# Interface mutations in a minibinder against an Alicyclobacillus thioredoxin family protein

The target is a thioredoxin family protein from Alicyclobacillus.

Target sequence: MLEEVEDSELQERLWKTDGPLVVFFHTPLCGTCKVGRKMLTVALAALPEVPSVACNLNAMPHWAQDWQISSVPCLLVVERLKVVERVYAFESAGHLFRVLQPYCS

Starting binder sequence: SNEEQMEKFIEEFIKQLEEFEDEEEKEEFIYELFGDELTDEEFEKLLESYRNPSNEEEFREFLKEWLRR

Co-folded model of the target and the binder:
């Protein structure tokens, strides 16, 4: 389930999550982000053990510099506050499923 | 299991398709979800399977094969 969170909750989840956290960055005027969100929602339904959040990068722009996010949509997997997976080319829902499947369980 | 994960993927995909009222919107969603992974021939065959309810098993089998790629 891809819950939209504010920056303060993202920081709290980063602190509380011991394993991987999927972070989907988007902005309101990003048309390709809407398609990417649909792809990701389908992929994540298959992987319920993987915690995930959606974040509006315009509302938390410091992450663009901190995590070197160059465009949206951007899918990150973060473990122990470090980016371990970075995807800009979503390609398909199947691709996202294959990228995220190793982080399940 | 991998099979259970593929089944859950397929169920959510079908669920989202059913939320559209317009058949053109469903076909656009199918096209967008697969991206460039399908040839034109594969896409047309997938659409044919989707449009015919008696082909539901064929449609699901195609999705499983695609997920294994």
């Amino acid at each position: 389930m891809l819950e939209e969170v504010e920056d303060s909750e993202l920081q709290e989840r980063l602190w509380k999550t011991d394993g991987p956290l999927v972070v989907f960055f988007h902005t309101p005027l990003c048309g390709t982000c809407k398609v990417g969100r649909k792809m990701l929602t389908v992929a994540l339904a298959a992987l319920p053990e993987v915690p995930s959040v959606a974040c509006n990068l315009n509302a938390m722009p410091h992450w663009a510099q901190d995590w070197q996010i160059s465009s949206v949509p951007c899918l990150l997997v973060v473990e122990r506050l470090k980016v371990v997976e970075r995807v800009y080319a979503f390609e398909s829902a199947g691709h996202l499923f294959r990228v995220l499947q190793p982080y399940c369980s | 299991s991998n099979e259970e994960q593929m089944e859950k993927f397929i169920e959510e995909f079908i669920k989202q398709l059913e939320e559209f009222e317009d058949e053109e919107e469903k076909e656009e969603f199918i096209y967008e979800l697969f991206g460039d992974e399908l040839t034109d021939e594969e896409f047309e065959k997938l659409l044919e399977s989707y449009r015919n309810p008696s082909n539901e098993e064929e449609f699901r089998e195609f999705l499983k094969e695609w997920l294994r790629r």

All structures and binding outcomes described here come from computation, and none has been measured.

## Helices 3 and 4

The first candidate carries p.Arg51Met, in binder helix 3, where the arginine makes no lasting contact with the target. Predicted binding is stronger than for the starting design, and the candidate becomes the baseline. Met51 does not engage the target either, so contacts do not explain the gain.

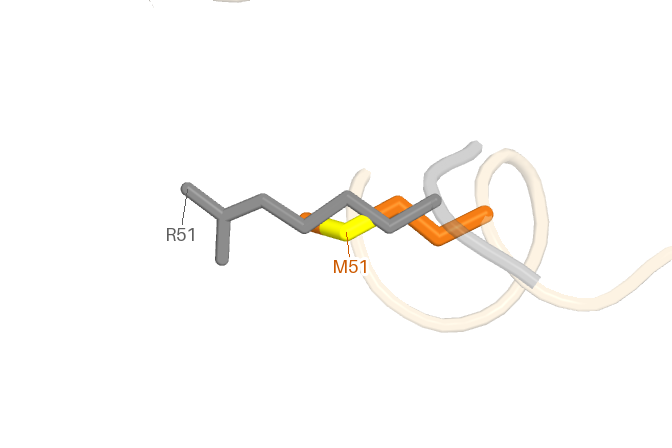
Close-up of p.Arg51Met, with the old side chain gray and the new one orange; target residues, blue in other close-ups, are too distant to appear. The close-ups each come from a single predicted structure, whose polar contacts are dashed; the discussion ignores those that don't recur across predictions.

In helix 4, p.Trp66Tyr replaces a ring that rests on target Ala93 and Gly94, at a position whose backbone hydrogen-bonds to target Arg98. The candidate underperforms in silico and is dropped. Tyr66 adds hydrogen bonds to target Ser92 and Gly94 but leaves Ala93, and binder Leu67 loses its bond to target Arg98. The new polar contacts apparently cannot compensate for the larger ring.

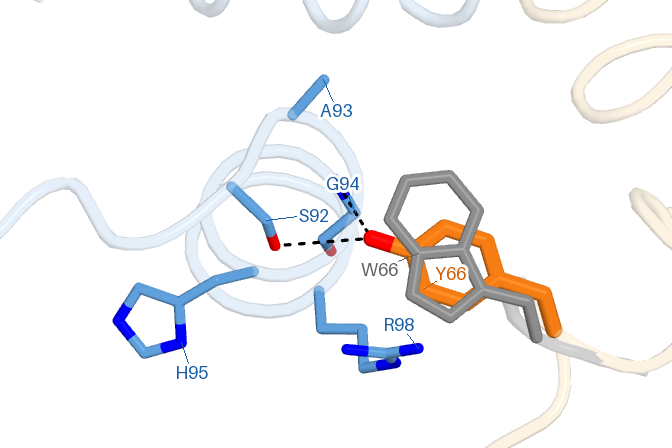
p.Trp66Tyr beside target Ser92, Ala93, Gly94 and Arg98.

## Contacts from helices 1, 2 and 4

In p.Glu32Asp + p.Leu67Pro, the helix 2 glutamate being replaced touches target Val35 and forms a salt bridge with target Lys38. The helix 4 leucine lies against target Phe97, its backbone bonded to target Arg98. Predicted binding is far weaker, and neither mutation is kept. No reliable complex emerges. A shorter acid could strain the salt bridge and proline could distort the helix, but the effects cannot be separated.

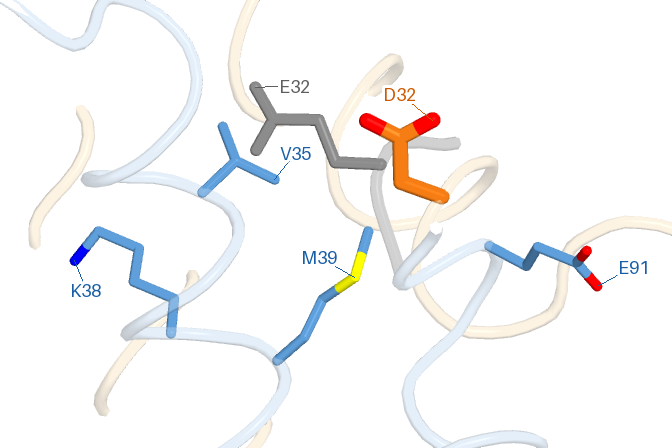
p.Glu32Asp with target Val35, Lys38, Met39 and Glu91.

The mutation p.Glu12Asp shortens a helix 1 side chain that lies across target Val42 and Ala45. It is predicted to impair binding, and the baseline stands. Asp12 only grazes target Ala45 and Ala46, suggesting that glutamate's extra methylene supplies useful packing on this nonpolar surface.

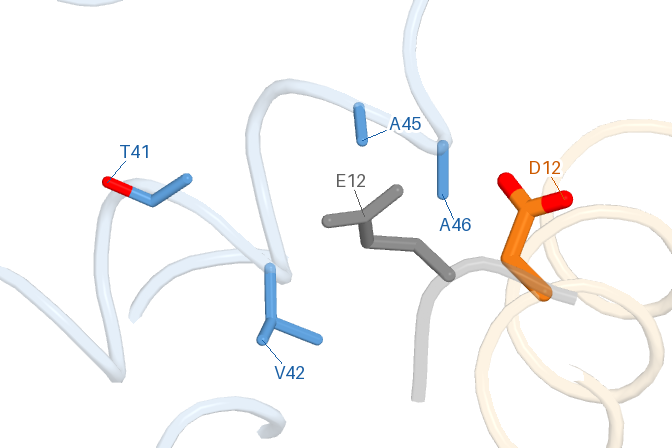
p.Glu12Asp facing target Val42, Ala45 and Ala46.

The pair p.Gln5His + p.Phe29Met spans helices 1 and 2. Binder Gln5 contacts target Leu47 and Phe97 and hydrogen-bonds to target Gln101, while binder Phe29 leans on target Lys38. Predicted binding is about the same, so the pair is not adopted. His5 keeps the packing, adds target Cys104 and bonds to target Glu49 instead. Met29 makes no persistent contact, but binder Leu33 now reaches target Lys38, so gains and losses may cancel.

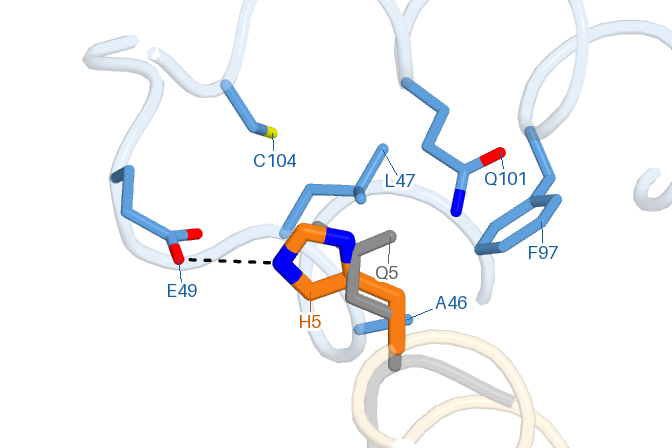
p.Gln5His among target Leu47, Glu49, Phe97, Gln101 and Cys104.

With p.Leu67Tyr, an aromatic ring replaces the helix 4 leucine that meets target Phe97 and Arg98. The candidate underperforms severely in silico and is discarded. Its placement on the target is uncertain; tyrosine may fit poorly in a space suited to a branched aliphatic side chain.

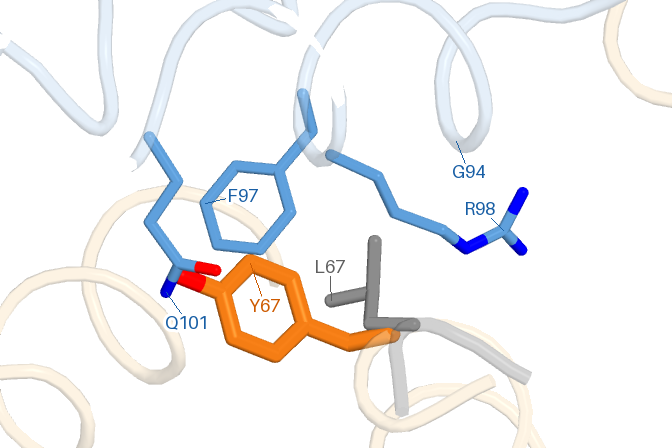
p.Leu67Tyr laid onto the earlier design's pose, near target Gly94, Phe97, Arg98 and Gln101.

The candidate p.Gln5Tyr + p.Gly35Asp alters the glutamine beside target Leu47, Phe97 and Gln101, and a loop glycine that skims target Glu91 and Ser92. Predicted binding is much weaker, and the baseline stays. No dependable binding geometry is found. Tyrosine may crowd its site or aspartate may repel target Glu91, but neither is tested alone.

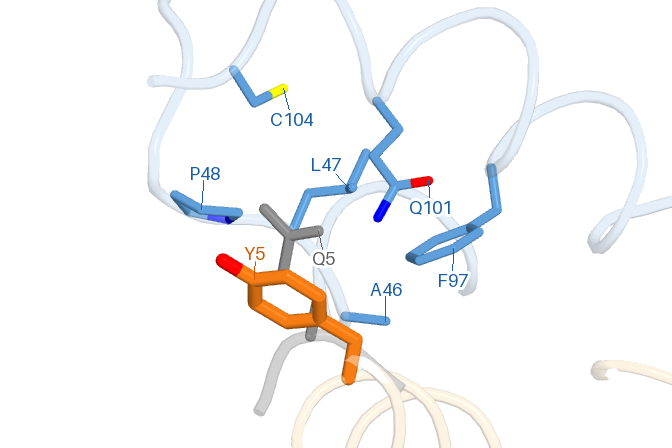
p.Gln5Tyr with target Leu47, Phe97 and Gln101.

## The binder loop and the hydrophobic center

The mutation p.Glu37Lys reverses the charge of a loop residue that hydrogen-bonds to target Ser92 and forms a salt bridge with target Arg98, although it also sits near the like-charged target Glu91. It is predicted to impair binding greatly and is rejected. The binder cannot be placed with confidence. Pairing with the arginine probably matters more than relieving repulsion between the acids.

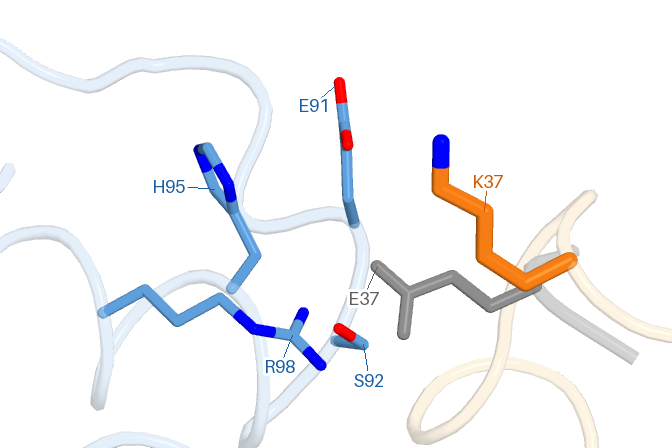
p.Glu37Lys near target Glu91, Ser92 and Arg98.

In helix 1, p.Phe9Met removes a ring nestled among target Val42, Ala43, Ala46, Ala93 and Phe97. Predicted binding is far weaker, so phenylalanine stays. The modelled complex is unreliable. Although hydrophobic, flexible methionine presumably cannot fill this site as a broad, rigid ring does.

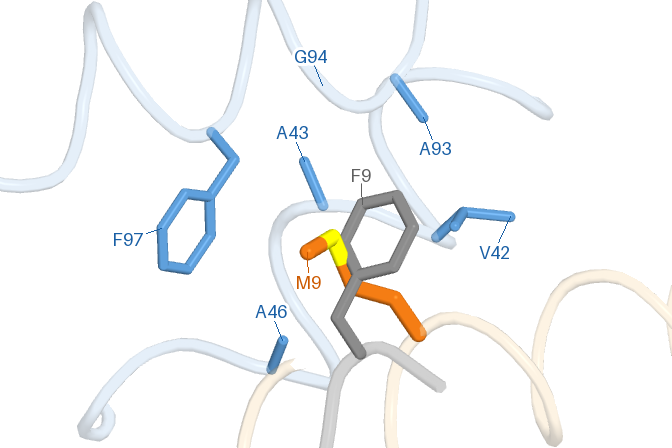
p.Phe9Met amid target Val42, Ala43, Ala46, Ala93 and Phe97.

In helix 2, p.Leu33Lys replaces a leucine that covers target Val42 and Ala93 and shares a backbone-to-backbone hydrogen bond with the latter. This candidate greatly underperforms in silico and is set aside. It has no well-defined docking, plausibly because burying a charge against nonpolar residues is costly.

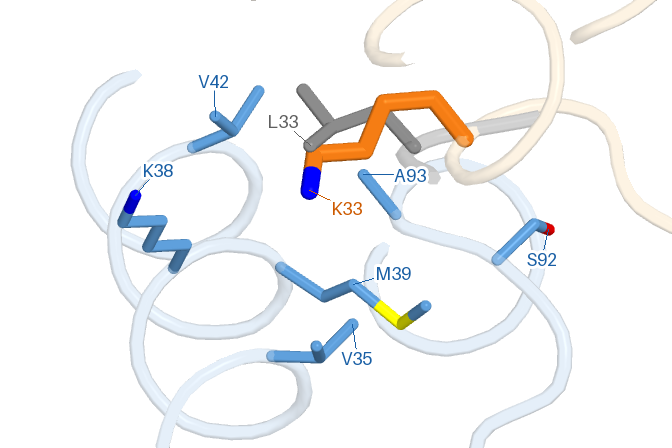
p.Leu33Lys beside target Lys38, Met39, Val42 and Ala93.

The mutation p.Leu67Gln puts an amide in place of the leucine lying on target Phe97. Predicted binding is much weaker, and leucine is retained. No trustworthy arrangement results. Together with the tyrosine and proline candidates, this suggests a need for a nonpolar, helix-compatible residue of about leucine's size.

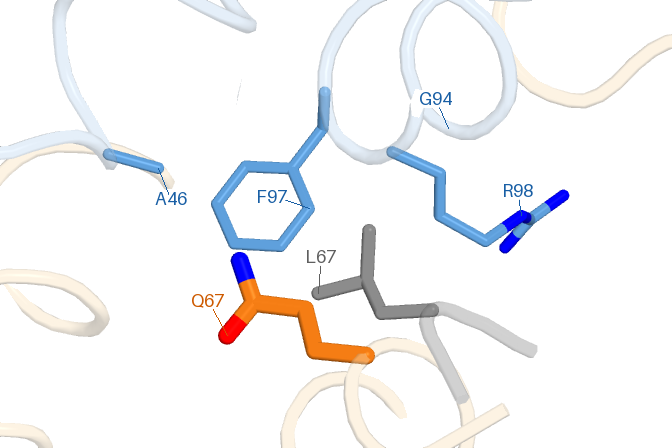
p.Leu67Gln with target Gly94, Phe97 and Arg98.

## Helices 1 and 2 and the adjoining loop

With p.Gln5Lys, another long, flexible side chain replaces the glutamine contacting target Leu47, Phe97 and Gln101. Predicted binding is essentially unchanged, and the baseline holds. Lys5 loses the hydrogen bond to target Gln101 but preserves the packing and reaches target Cys104, so that bond appears replaceable.

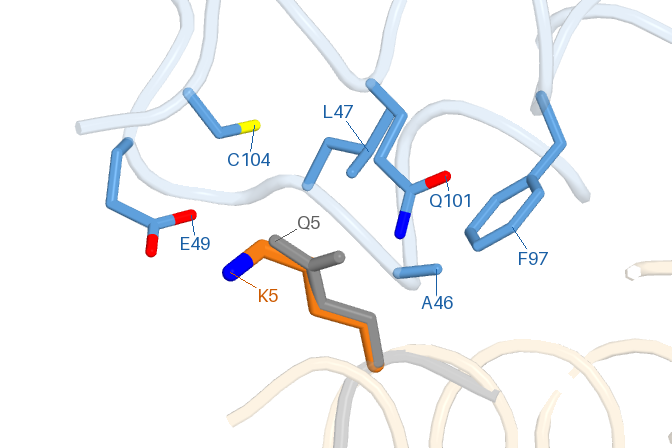
p.Gln5Lys among target Leu47, Phe97, Gln101 and Cys104.

The pair p.Gln16Leu + p.Gly35His changes a helix 1 glutamine that brushes target Thr41 and Val42, and the loop glycine near target Glu91 and Ser92. It is predicted to impair binding severely and is not kept. Leu16 settles on target Lys38 and Val42, while His35 finds no stable partner. Binder Glu12 and Leu33 lose target Val42, and Leu33 also loses its backbone bond to target Ala93. That disruption may explain the result, and either mutation could cause it.

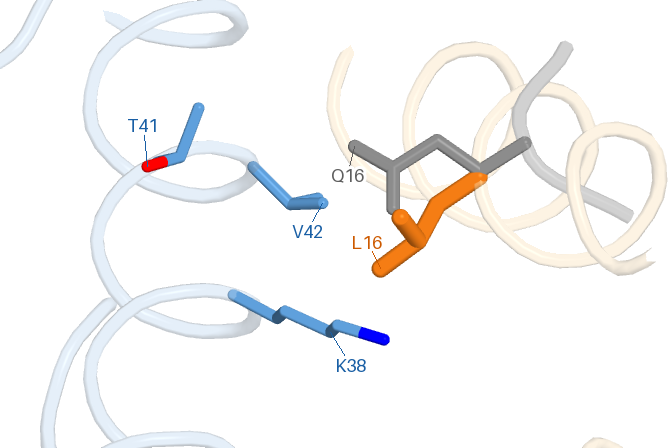
p.Gln16Leu facing target Lys38, Thr41 and Val42.

In p.Leu33Phe + p.Gly35Leu, larger hydrophobic residues replace the leucine on target Val42 and Ala93 and the same loop glycine. The candidate roughly matches the baseline in silico and is not carried forward. Phe33 retains the packing and backbone bond and adds target Met39, while Leu35 meets target Glu91. Binder Asn2 and Gln5 lose their hydrogen bonds to target Gln101, perhaps offsetting these gains.

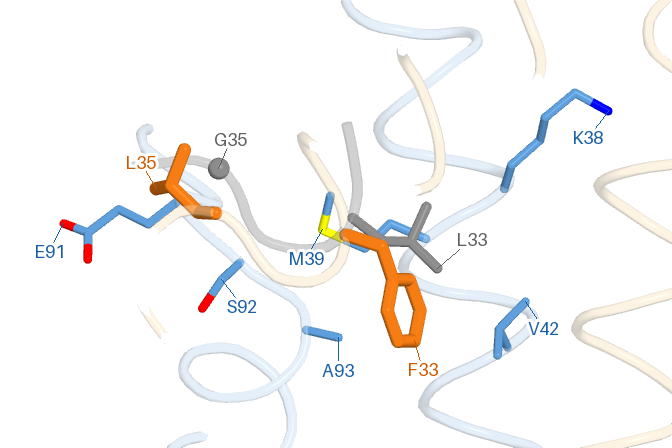
p.Leu33Phe + p.Gly35Leu with target Met39, Val42, Glu91 and Ala93.

The mutation p.Lys8Arg conserves the charge of a helix 1 residue resting on target Ala46. Predicted binding is stronger, and this candidate becomes the baseline. Arg8 keeps that contact, hydrogen-bonds to the alanine's backbone, touches target Pro48 and forms a salt bridge with target Glu49. Its longer reach and broad guanidinium group likely allow interactions that lysine misses.

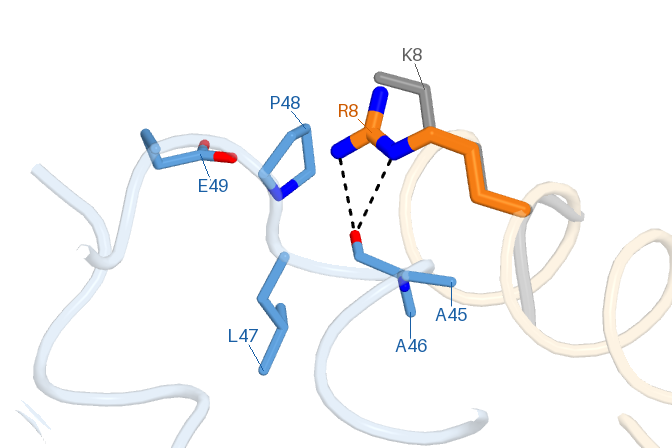
p.Lys8Arg beside target Ala46, Pro48 and Glu49.

The pair p.Asn2Gly + p.Leu33Ile removes a helix 1 side chain bonded to target Gln101 and reshapes the leucine now touching target Lys38, Val42 and Ala93. It outperforms the baseline in silico, and both mutations are carried forward. Gly2 scarcely reaches target Gln101, and Ile33 keeps only the packing and backbone bond with target Ala93. These sparser contacts do not explain the gain, which cannot be assigned to either mutation.

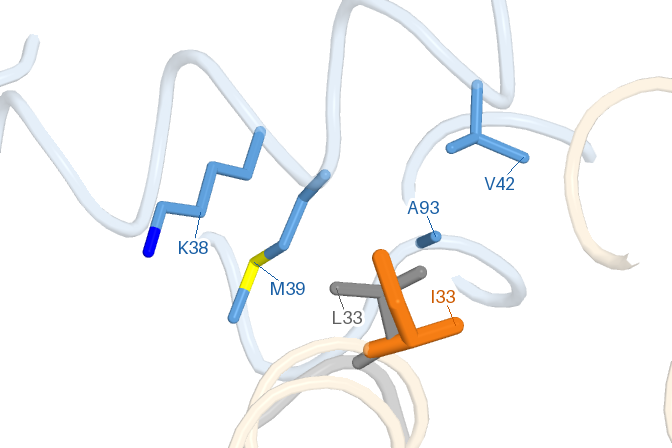
p.Leu33Ile near target Lys38, Met39, Val42 and Ala93.

In helix 1, p.Phe13His replaces a ring in only marginal contact with target Val42. Predicted binding is far weaker, and the mutation is dropped. His13 makes the same faint contact, so the interface offers no explanation; phenylalanine may instead support the binder's own fold.

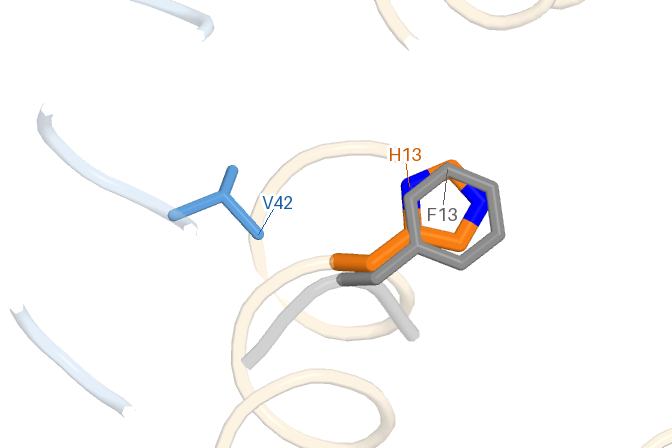
p.Phe13His with target Val42.

The mutation p.Gln5Trp places an indole where glutamine meets target Leu47, Phe97 and Gln101. It is predicted to impair binding greatly, and the baseline stands. Trp5 lies on target Ala46 and Phe97, giving up Leu47 and Gln101. Binder Met6 loses target Phe97, and binder Arg8 loses its packing on target Ala46 and Pro48, suggesting that the bulky ring displaces its neighbors.

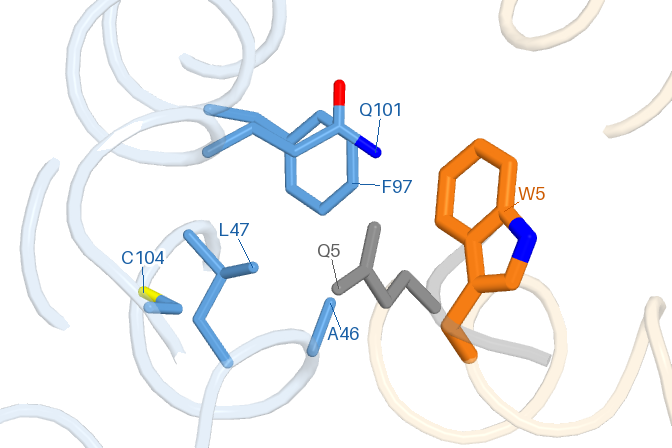
p.Gln5Trp among target Ala46, Leu47, Phe97 and Gln101.

## The whole interface

The best design carries p.Asn2Gly + p.Lys8Arg + p.Leu33Ile + p.Arg51Met. Its predicted binding is far stronger than that of the starting design, and its interface is modelled with confidence.

Final binder sequence: SGEEQMERFIEEFIKQLEEFEDEEEKEEFIYEIFGDELTDEEFEKLLESYMNPSNEEEFREFLKEWLRR

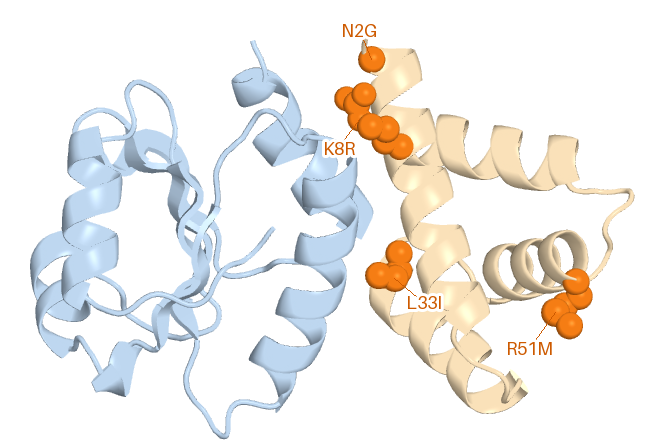
The final complex, with the target pale blue, the binder pale orange and side chains that differ from the start as orange spheres.

The predictions favor a closely fitted hydrophobic center. On the binder, this means phenylalanine at position 9 among target Val42, Ala46, Ala93 and Phe97, tryptophan at 66 over target Gly94, and leucine at 67 against target Phe97. Binder position 33 suits a nonpolar residue that preserves the backbone bond to target Ala93, with isoleucine in the best design.

Around that center, they favor long, charged side chains: glutamate at 12 across target Val42 and Ala45, glutamate at 37 paired with target Arg98, and arginine at 8 reaching target Ala46 and Pro48. The salt bridge from binder Arg8 to target Glu49 does not persist in the final model. Binder position 5 accepts glutamine, lysine and, in a paired mutation, histidine.

The predictions disfavor tryptophan at binder position 5, methionine at 9, a shorter acid at 12, lysine at 33 or 37, tyrosine at 66, and tyrosine or glutamine at 67. They also favor keeping binder Phe13 and Met51, which influence predicted binding despite making little or no contact with the target.